# Designing an antibody Fv against a Wolbachia RelE/ParE family toxin

The target was a type II toxin-antitoxin system RelE/ParE family toxin from Wolbachia.

Target sequence: MKKSGEKSYLVRCDRRVLKKHIPALPARIRPIIVDFIDNDLAIDPLSAGKKLHGEFEGYRRAGINTYRIIYSVDTAERTVDVVSAKHRQGVYKQSLKKTKKR

Starting Fv, numbered sequentially along each chain: VH: EVQLVESGGGVVQPGGSLRLSCAASGFTSDDLSEHWVRQAPGKGLEWVSVILVALGLTYYADSVKGRFSISRDDSKNSLYLQMNSLRTEDTALYYCAKSEFPDDFVSLPSAQDLAVWGQGTTVTVSS VL: QSVLTQPPSASGTPGQRVTISCSGSSSNIRRYYINWYQQLPGTAPKLLIYSNNKRPSGVPDRFSGSKSGTSASLAISGLQSEDEADYYCAATDTVKGPVFGGGTKLTVL

This is the structural model for those sequences.
């Protein structure tokens, strides 16, 4: 069932998310992850996931089955930047520092 | 530079089928999405279909959903549109177009920047 | 009918500034980037403006785009006879996916 609510955020993905992370997922999972990115994160990104701390300060995590989506939210610009979409075992192994640009 | 050439257009009766091809030449390693866009005689542009190349995900305009199928052959660097159950309303010049990955972020599901276009191939559906 | 509404025609004289509007809604223009395409007679469309107001390489700076609320605008300053073309706005719509406006035929008088 699709979430009710107005899509008020522009959702963007790091190119690695689209070229590497999502293509590495099972084919049946890819549309589910893309739909979550395009809908749930566009509607209410603050409720869609939990704040992360420490090295990942400024990012949030959402879970879908055994997969995790790491993203940041700019409430003033109303943008969401997705920086990782991986199986939960591998999602915390990358540096996220470069994703704070524009 | 990347160039796109469409082919496969023709004249067909309602209910018929055609398969359009779009051959790309030049370097295409940053290919984000490939599209079909059509233009009926004397009318505006209408988006038809897209394939997100790396993801293999496909999307269709409501007017063609269930009748048209977009696909890609990486080995031939070619994009296809299989058009079935054609109607007179499908009469148009069909363009292929593509968007490449930007430097940083990609907007989805996508107001994609169609930076490269072919010259089109004509499909006429008439009795 | 497109969910993006453009005037069917516009006109100006050489040297003038003209604007072409694109009206949409919260399901498209407010949320998503707007692109503009120029289609010269008998040719394929050409990307003119992307991401609301950015110009691809080779597009003169007399073309500019802007967006406010649910509306977008293409401005052409220093109008030239070769600017006579059809102009389309384009965006993603949350229901329809990618959409084009109905197009505006610009005549240079």
């Amino acid at each position: 069932m699709k979430k009710s609510g107005e899509k008020s955020y522009l959702v963007r993905c790091d190119r690695r998310v689209l070229k590497k992370h999502i293509p590495a997922l099972p084919a049946r999972i890819r549309p589910i992850i893309v739909d979550f990115i395009d809908n749930d994160l566009a509607i209410d990104p603050l409720s869609a996931g939990k704040k992360l701390h420490g090295e990942f300060e400024g990012y949030r995590r959402a879970g879908i089955n055994t997969y995790r989506i790491i993203y940041s939210v700019d409430t003033a610009e109303r943008t969401v930047d997705v920086v990782s979409a991986k199986h939960r075992q591998g999602v915390y192994k990358q540096s996220l520092k470069k994703t704070k640009k524009r | 530079e990347v160039q796109l050439v469409e082919s496969g257009g023709g004249v067909v009766q309602p209910g018929g089928s055609l398969r359009l091809s779009c051959a790309a030449s030049g370097f295409t390693s940053d290919d984000l999405s490939e599209h079909w866009v059509r233009q009926a005689p004397g009318k505006g542009l209408e988006w038809v279909s897209v394939i997100l190349v790396a993801l293999g995900l496909t999307y269709y305009a409501d007017s063609v959903k269930g009748r048209f199928s977009i696909s890609r052959d990486d080995s031939k660097n070619s994009l296809y549109l299989q058009m079935n159950s054609l109607r007179t309303e499908d009469t148009a010049l069909y363009y292929c177009a593509k968007s490449e990955f930007p430097d940083d972020f990609v907007s989805l599901p996508s107001a994609q920047d169609l930076a490269v276009w072919g010259q089109g191939t004509t499909v006429t559906v008439s009795s | 009918q497109s969910v993006l509404t453009q005037p069917p025609s516009a006109s100006g004289t050489p040297g003038q500034r003209v604007t072409i509007s694109c009206s949409g809604s919260s399901s498209n223009i407010r949320r998503y980037y707007i692109n503009w395409y120029q289609q010269l007679p008998g040719t394929a469309p050409k990307l003119l403006i992307y991401s609301n107001n950015k110009r691809p390489s080779g597009v003169p700076d007399r073309f500019s785009g802007s967006k406010s609320g649910t509306s977008a605008s293409l401005a052409i300053s220093g109008l030239q006879s070769e600017d006579e073309a059809d102009y389309y706005c384009a965006a993603t719509d949350t229901v329809k996916g990618p959409v084009f406006g109905g197009g505006t035929k610009l005549t240079v008088l």

All structures and effects on binding described here were computed, not measured.

## Design 1

The starting Fv, which served as the first reference, received three replacements: VH Ser29 to Arg, Leu57 to Thr and Asp103 to Gly. The design ranked far lower and was dropped. It yielded no reliable model of the complex, so only the old contacts offered clues. VH Leu57 had rested against target Pro31 and Val34, a nonpolar patch that a smaller, polar threonine might cover poorly. VH Arg29 may also have brought positive charge near target Lys19.

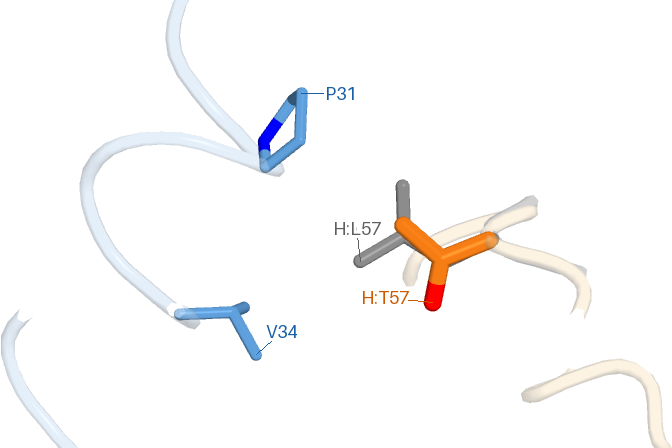
VH Leu57 to Thr, overlaid on the earlier pose, with target Pro31 and Val34 (old side chain gray, new orange, target residues blue). Only one of the repeated predictions is pictured each time, with dashes for its possible hydrogen bonds; only those that persist from model to model count as bonds in the text.

## Design 2

Replacing VH Ser107 with Pro and Pro109 with Arg gave better predicted binding and a new reference. VH Pro109 had only grazed target Asp38, whereas the long, positive arginine formed a salt bridge with it, the likeliest source of the gain. VH Pro107 touched target Leu10 to Arg12 as lightly as serine had, though it may have stiffened CDR-H3.

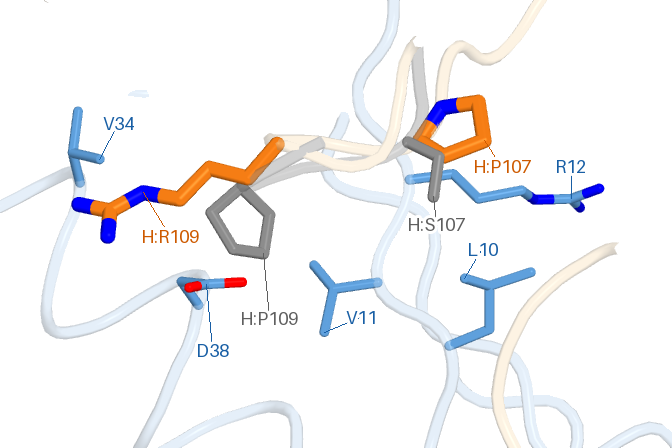
VH Ser107 to Pro and Pro109 to Arg, with target Leu10, Val11, Arg12, Val34 and Asp38.

## Design 3

With VH Leu55 to Val, Leu57 to Met and Pro107 to Ala, the Fv ranked lower, and design 2 remained the reference. VH Leu55 had covered target Leu18, Ile22 and Pro23, but the shorter valine no longer reached Leu18. That loss may have outweighed the contact that VH Met57 added with target Pro31. VH Ala107 stayed at the margin of the interface.

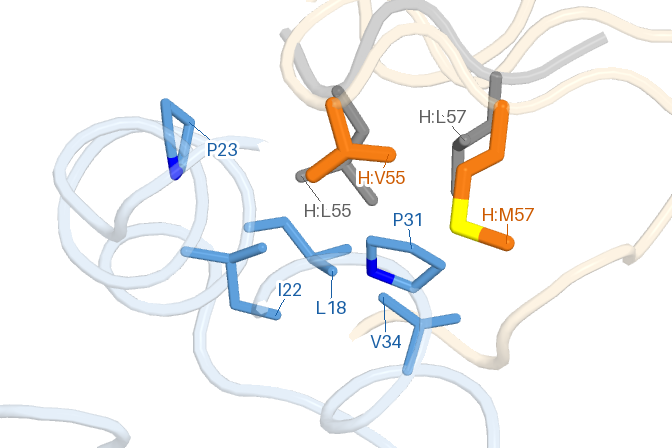
VH Leu55 to Val and Leu57 to Met, with target Leu18, Ile22, Pro23, Pro31 and Val34.

## Design 4

VH Ala54 to Val and Phe105 to Glu were combined with VL Arg30 to Leu. Predicted binding was far worse, and the design was discarded. The complex could not be modelled with confidence, but VH Phe105 was the main suspect. Its ring had lain across target Arg12, Cys13, Asp14, Asp81 and Val83, and glutamate would trade that broad packing for a negative charge near aspartates. VH Ala54 had touched target Lys19, while VL Arg30 had no consistent partner.

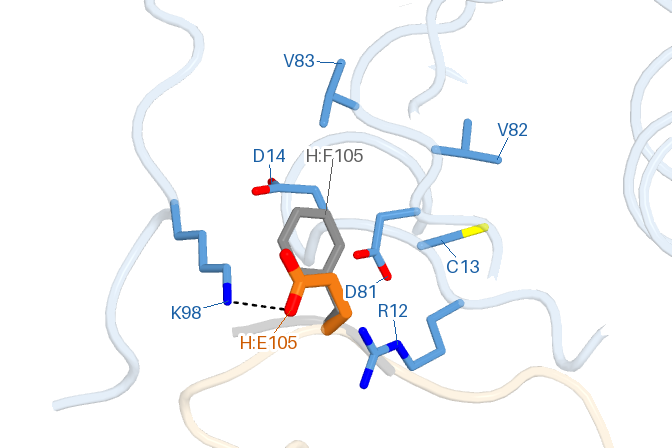
VH Phe105 to Glu, with target Arg12, Cys13, Asp14, Asp81, Val82, Val83 and Lys98.

## Design 5

The replacements VH Leu55 to Ile and VL Thr94 to Asn produced a higher-ranking design, which became the reference. VH Ile55 kept leucine's contacts with target Leu18, Ile22 and Pro23, and added packing and a backbone hydrogen bond with Arg30. Nearby, VH Ala54 and Leu57 settled against target Pro23 and Pro31, respectively. Since VL Asn94 met target Lys7 just as threonine had, a closer fit of CDR-H2 was the more plausible explanation.

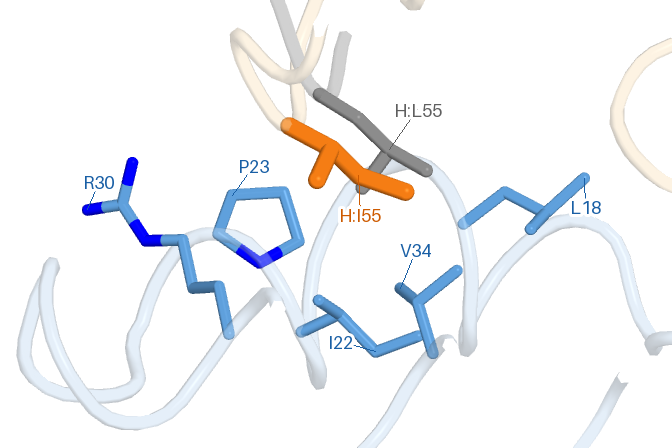
VH Leu55 to Ile, with target Leu18, Ile22, Pro23, Arg30 and Val34.

## Design 6

VH Leu108 to Val together with VL Asn94 to Tyr ranked far lower, leaving design 5 in place. The leucine had packed against target Val34 and Ile37, while valine only brushed Cys13, Ile37 and Asp38. It was probably too short to fill this largely hydrophobic site. VH Ala54 and Ile55 also lost target Pro23. VL Tyr94 still touched target Lys7, though a cost from its bulk could not be excluded.

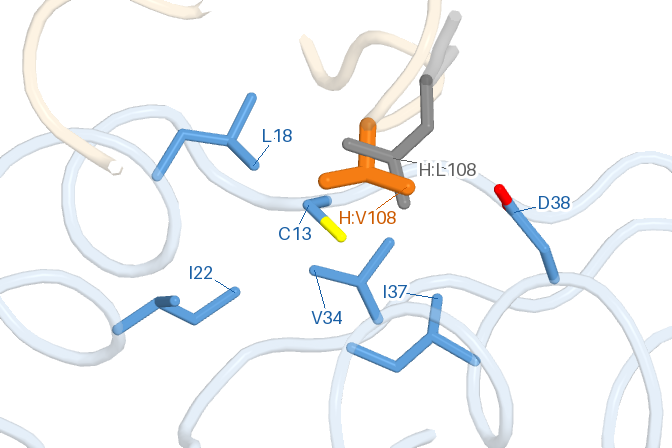
VH Leu108 to Val, with target Cys13, Leu18, Ile22, Val34, Ile37 and Asp38.

## Design 7

This design carried VH Ala54 to Asp, VH Leu108 to Ile and VL Arg31 to Val. It was predicted to bind better and took over as the reference. VH Asp54 kept the contact with target Pro23 and formed a salt bridge with Lys19. VH Ile108 extended the packing from target Val34 and Ile37 to Cys13 and Leu18. Isoleucine branches like valine but is as large as leucine, so both size and shape seemed to matter here.

VL Val31 touched only target Ser8, giving up arginine's contact with Lys7 and its hydrogen bond to the Tyr9 backbone. It also removed a positive charge that had sat near Lys7 in the starting complex. Any of the three replacements could have helped.

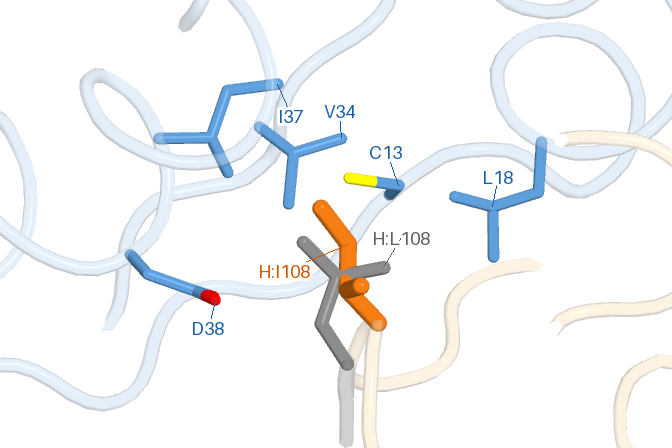
VH Leu108 to Ile, with target Cys13, Leu18, Val34, Ile37 and Asp38.

## Design 8

Changing VH Asp31 to Ser, Ser33 to Gly and Phe101 to Met left the ranking about the same, so design 7 stayed. VH Ser31 preserved the hydrogen bond to target Lys19, as might be expected of a bond involving the backbone. VH positions 33 and 101 had no lasting contact with the target before or after.

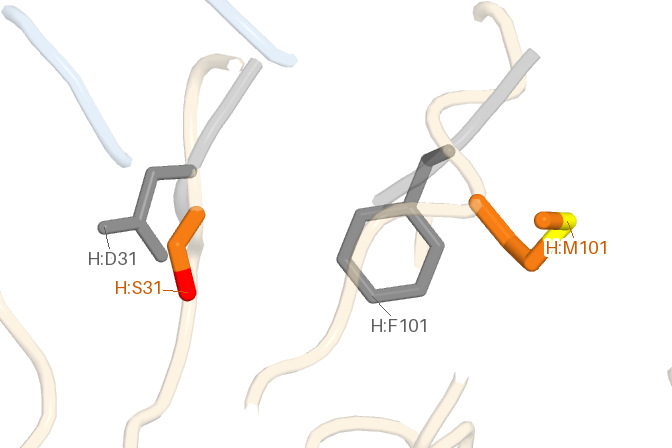
VH Asp31 to Ser and Phe101 to Met, with no target residue near enough to be drawn.

## Design 9

VH Asp31 to Ser and Phe101 to Met, without the glycine, ranked about level with the reference and were not adopted. The backbone hydrogen bond to target Lys19 persisted, and VH Met101 now leaned on target Arg15, while VH Phe105 lost target Thr99. The similar outcome to design 8 suggested that serine and glycine served about equally at VH position 33.

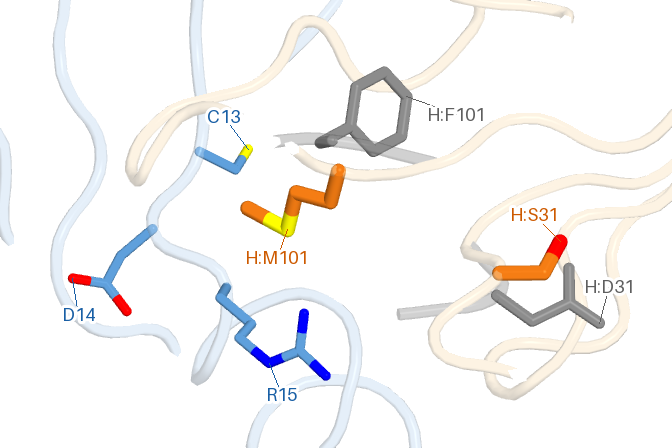
VH Phe101 to Met and Asp31 to Ser, with target Cys13, Asp14 and Arg15.

## Design 10

After VH Pro107 to Arg and VL Tyr33 to Phe, the Fv was predicted to bind worse, and both replacements were set aside. VL Tyr33 had packed on target Leu10 and Arg12 and hydrogen-bonded to Arg12. Phenylalanine, which lacks the hydroxyl, retained only Leu10. VH Arg107 gained packing on target Leu10, but its charge may have been unwelcome near Arg12. The hydrogen bond from VL Ser26 to target Glu6 also disappeared.

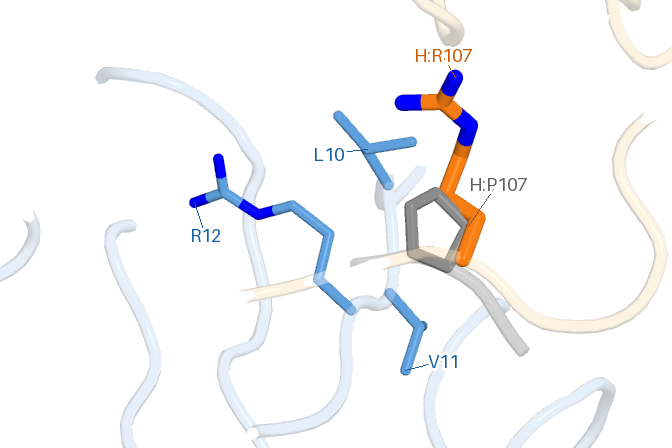
VH Pro107 to Arg, with target Leu10, Val11 and Arg12.

## Design 11

Pairing VH Phe101 to Met with VL Val95 to Ser made no clear difference to predicted binding, and the reference held. VH Met101 made a backbone hydrogen bond to target Arg15, while VH Phe105 again lost target Thr99. Neither valine nor serine at VL position 95 engaged the target consistently, which probably explained the tolerance for a polar residue there.

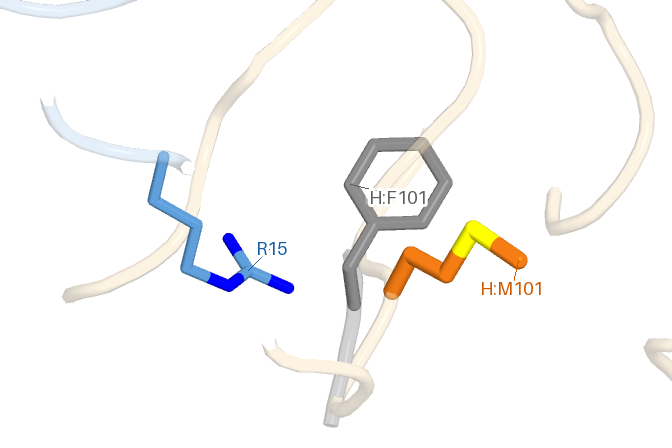
VH Phe101 to Met, with target Arg15.

## Design 12

With VH Asp31 to Ser, Phe101 to Met and Ala111 to Asn, the ranking hardly moved, and nothing was carried forward. VH Met101 packed against target Arg15 and Leu18, but VH Ser31 only skimmed target Lys19, and VH Ile108 lost target Cys13. These shifts may have cancelled out. VH position 111 had no regular partner with either side chain.

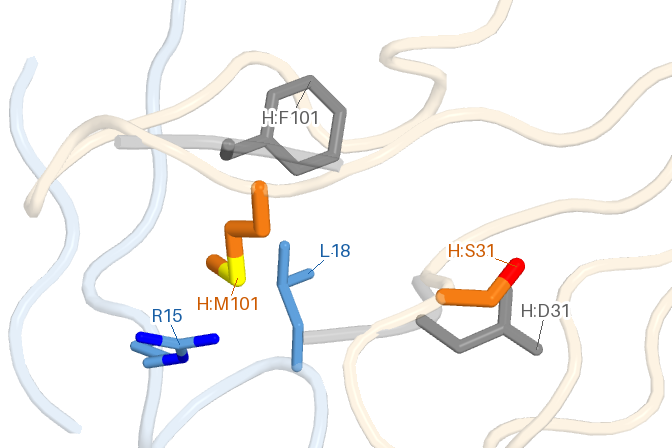
VH Phe101 to Met and Asp31 to Ser, with target Arg15 and Leu18.

## Design 13

VH Phe101 to Met with VL Ile34 to Val was predicted to bind about as well as design 7, which remained the reference. VL position 34 made no sustained contact in either form. VH Met101 and Asp30 gained backbone hydrogen bonds to target Arg15 without evident benefit. The methionine's contacts had varied from design to design while the ranking stood still, suggesting that it was no anchor.

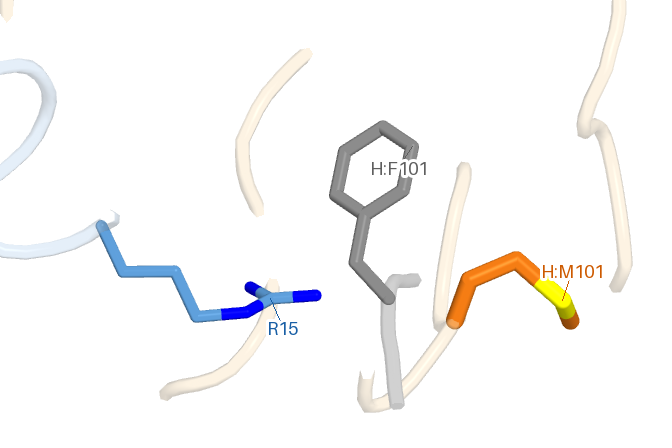
VH Phe101 to Met, with target Arg15.

## Design 14

The combination of VH Tyr59 to His, Pro107 to Thr and Ile108 to Leu ranked lower and was not kept. Back at VH position 108, leucine held target Leu18 and Ile37 but missed Cys13 and Val34, supporting the inference that isoleucine fitted better. VH His59 lost tyrosine's faint touch on target Val34. VH Thr107 packed on target Leu10, but replacing the proline may have loosened the loop.

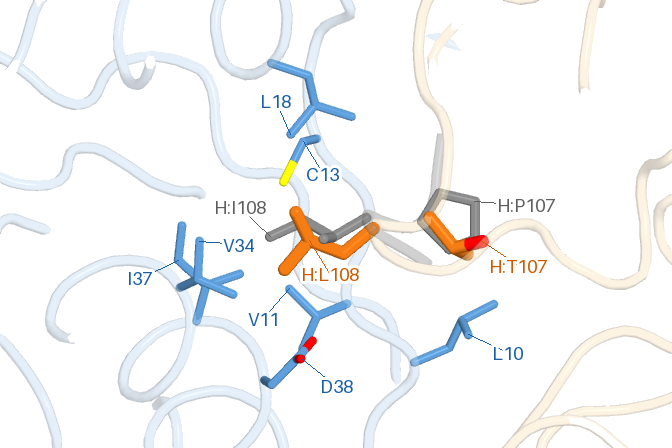
VH Ile108 to Leu and Pro107 to Thr, with target Leu10, Val11, Cys13, Leu18, Val34, Ile37 and Asp38.

## Design 15

Replacing VH Ile55 with Tyr and VL Asn94 with Met worsened predicted binding, so the reference was unchanged. VH Tyr55 still covered target Leu18, Ile22 and Pro23 and hydrogen-bonded to the Leu18 backbone, but it lost both the packing and the hydrogen bond with Arg30. The ring perhaps fitted less snugly than isoleucine. VL Met94 kept the contact with target Lys7, while VL Ser26 lost its bond to target Glu6.

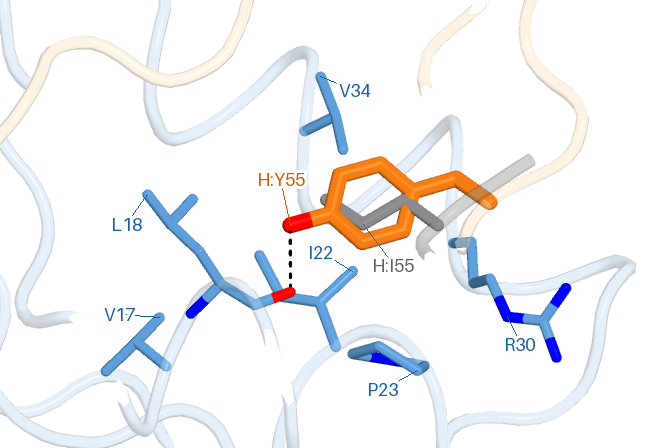
VH Ile55 to Tyr, with target Val17, Leu18, Ile22, Pro23, Arg30 and Val34.

## The final design and what the target asks of a binder

Design 7 was the best overall, ranking far higher than the starting Fv, with a confidently predicted interface. It had accumulated VH Asp54, Ile55, Pro107, Ile108 and Arg109, along with VL Val31 and Asn94.

Final sequence: VH: EVQLVESGGGVVQPGGSLRLSCAASGFTSDDLSEHWVRQAPGKGLEWVSVILVDIGLTYYADSVKGRFSISRDDSKNSLYLQMNSLRTEDTALYYCAKSEFPDDFVPIRSAQDLAVWGQGTTVTVSS VL: QSVLTQPPSASGTPGQRVTISCSGSSSNIRVYYINWYQQLPGTAPKLLIYSNNKRPSGVPDRFSGSKSGTSASLAISGLQSEDEADYYCAATDNVKGPVFGGGTKLTVL

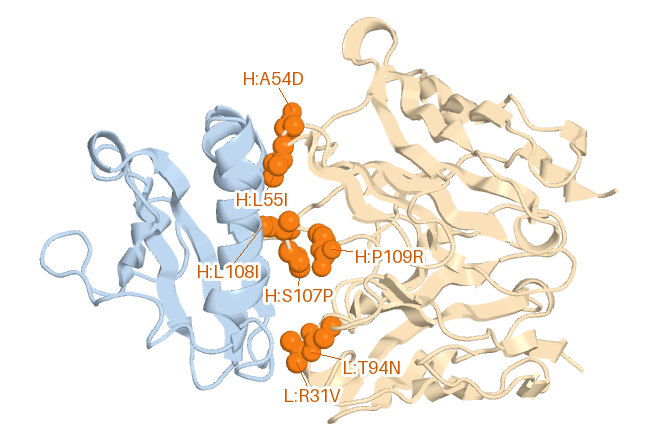
The whole final complex, with the target pale blue, the Fv pale orange and side chains that differ from the start as orange spheres.

The predictions favored medium-sized aliphatic side chains on the target's helical surface: VH Ile55 against Leu18, Ile22 and Pro23, VH Leu57 against Pro31 and Val34, and VH Ile108 against Cys13, Leu18, Val34 and Ile37. Around these they favored complementary charges, with VH Asp54 facing target Lys19 and VH Arg109 facing target Asp38.

Along the target's strands, the favored designs kept the ring of VH Phe105 over Arg12 to Asp14 and the hydroxyl-bearing VL Tyr33 at Leu10 and Arg12. The backbones of VH Asp104 and Val106 hydrogen-bonded to those of target Arg15 and Cys13, respectively, beside the possibly stiffening VH Pro107. VH positions 31, 33, 101 and 111 and VL positions 34 and 95 tolerated the replacements tried.

Because replacements came in groups, the cautions remained inferences. The predictions argued against shrinking VH position 55 or 108 to valine, placing tyrosine at VH 55, putting a small polar residue at VH 57 or an acid at VH 105, replacing VH Pro107, and removing the hydroxyl of VL Tyr33.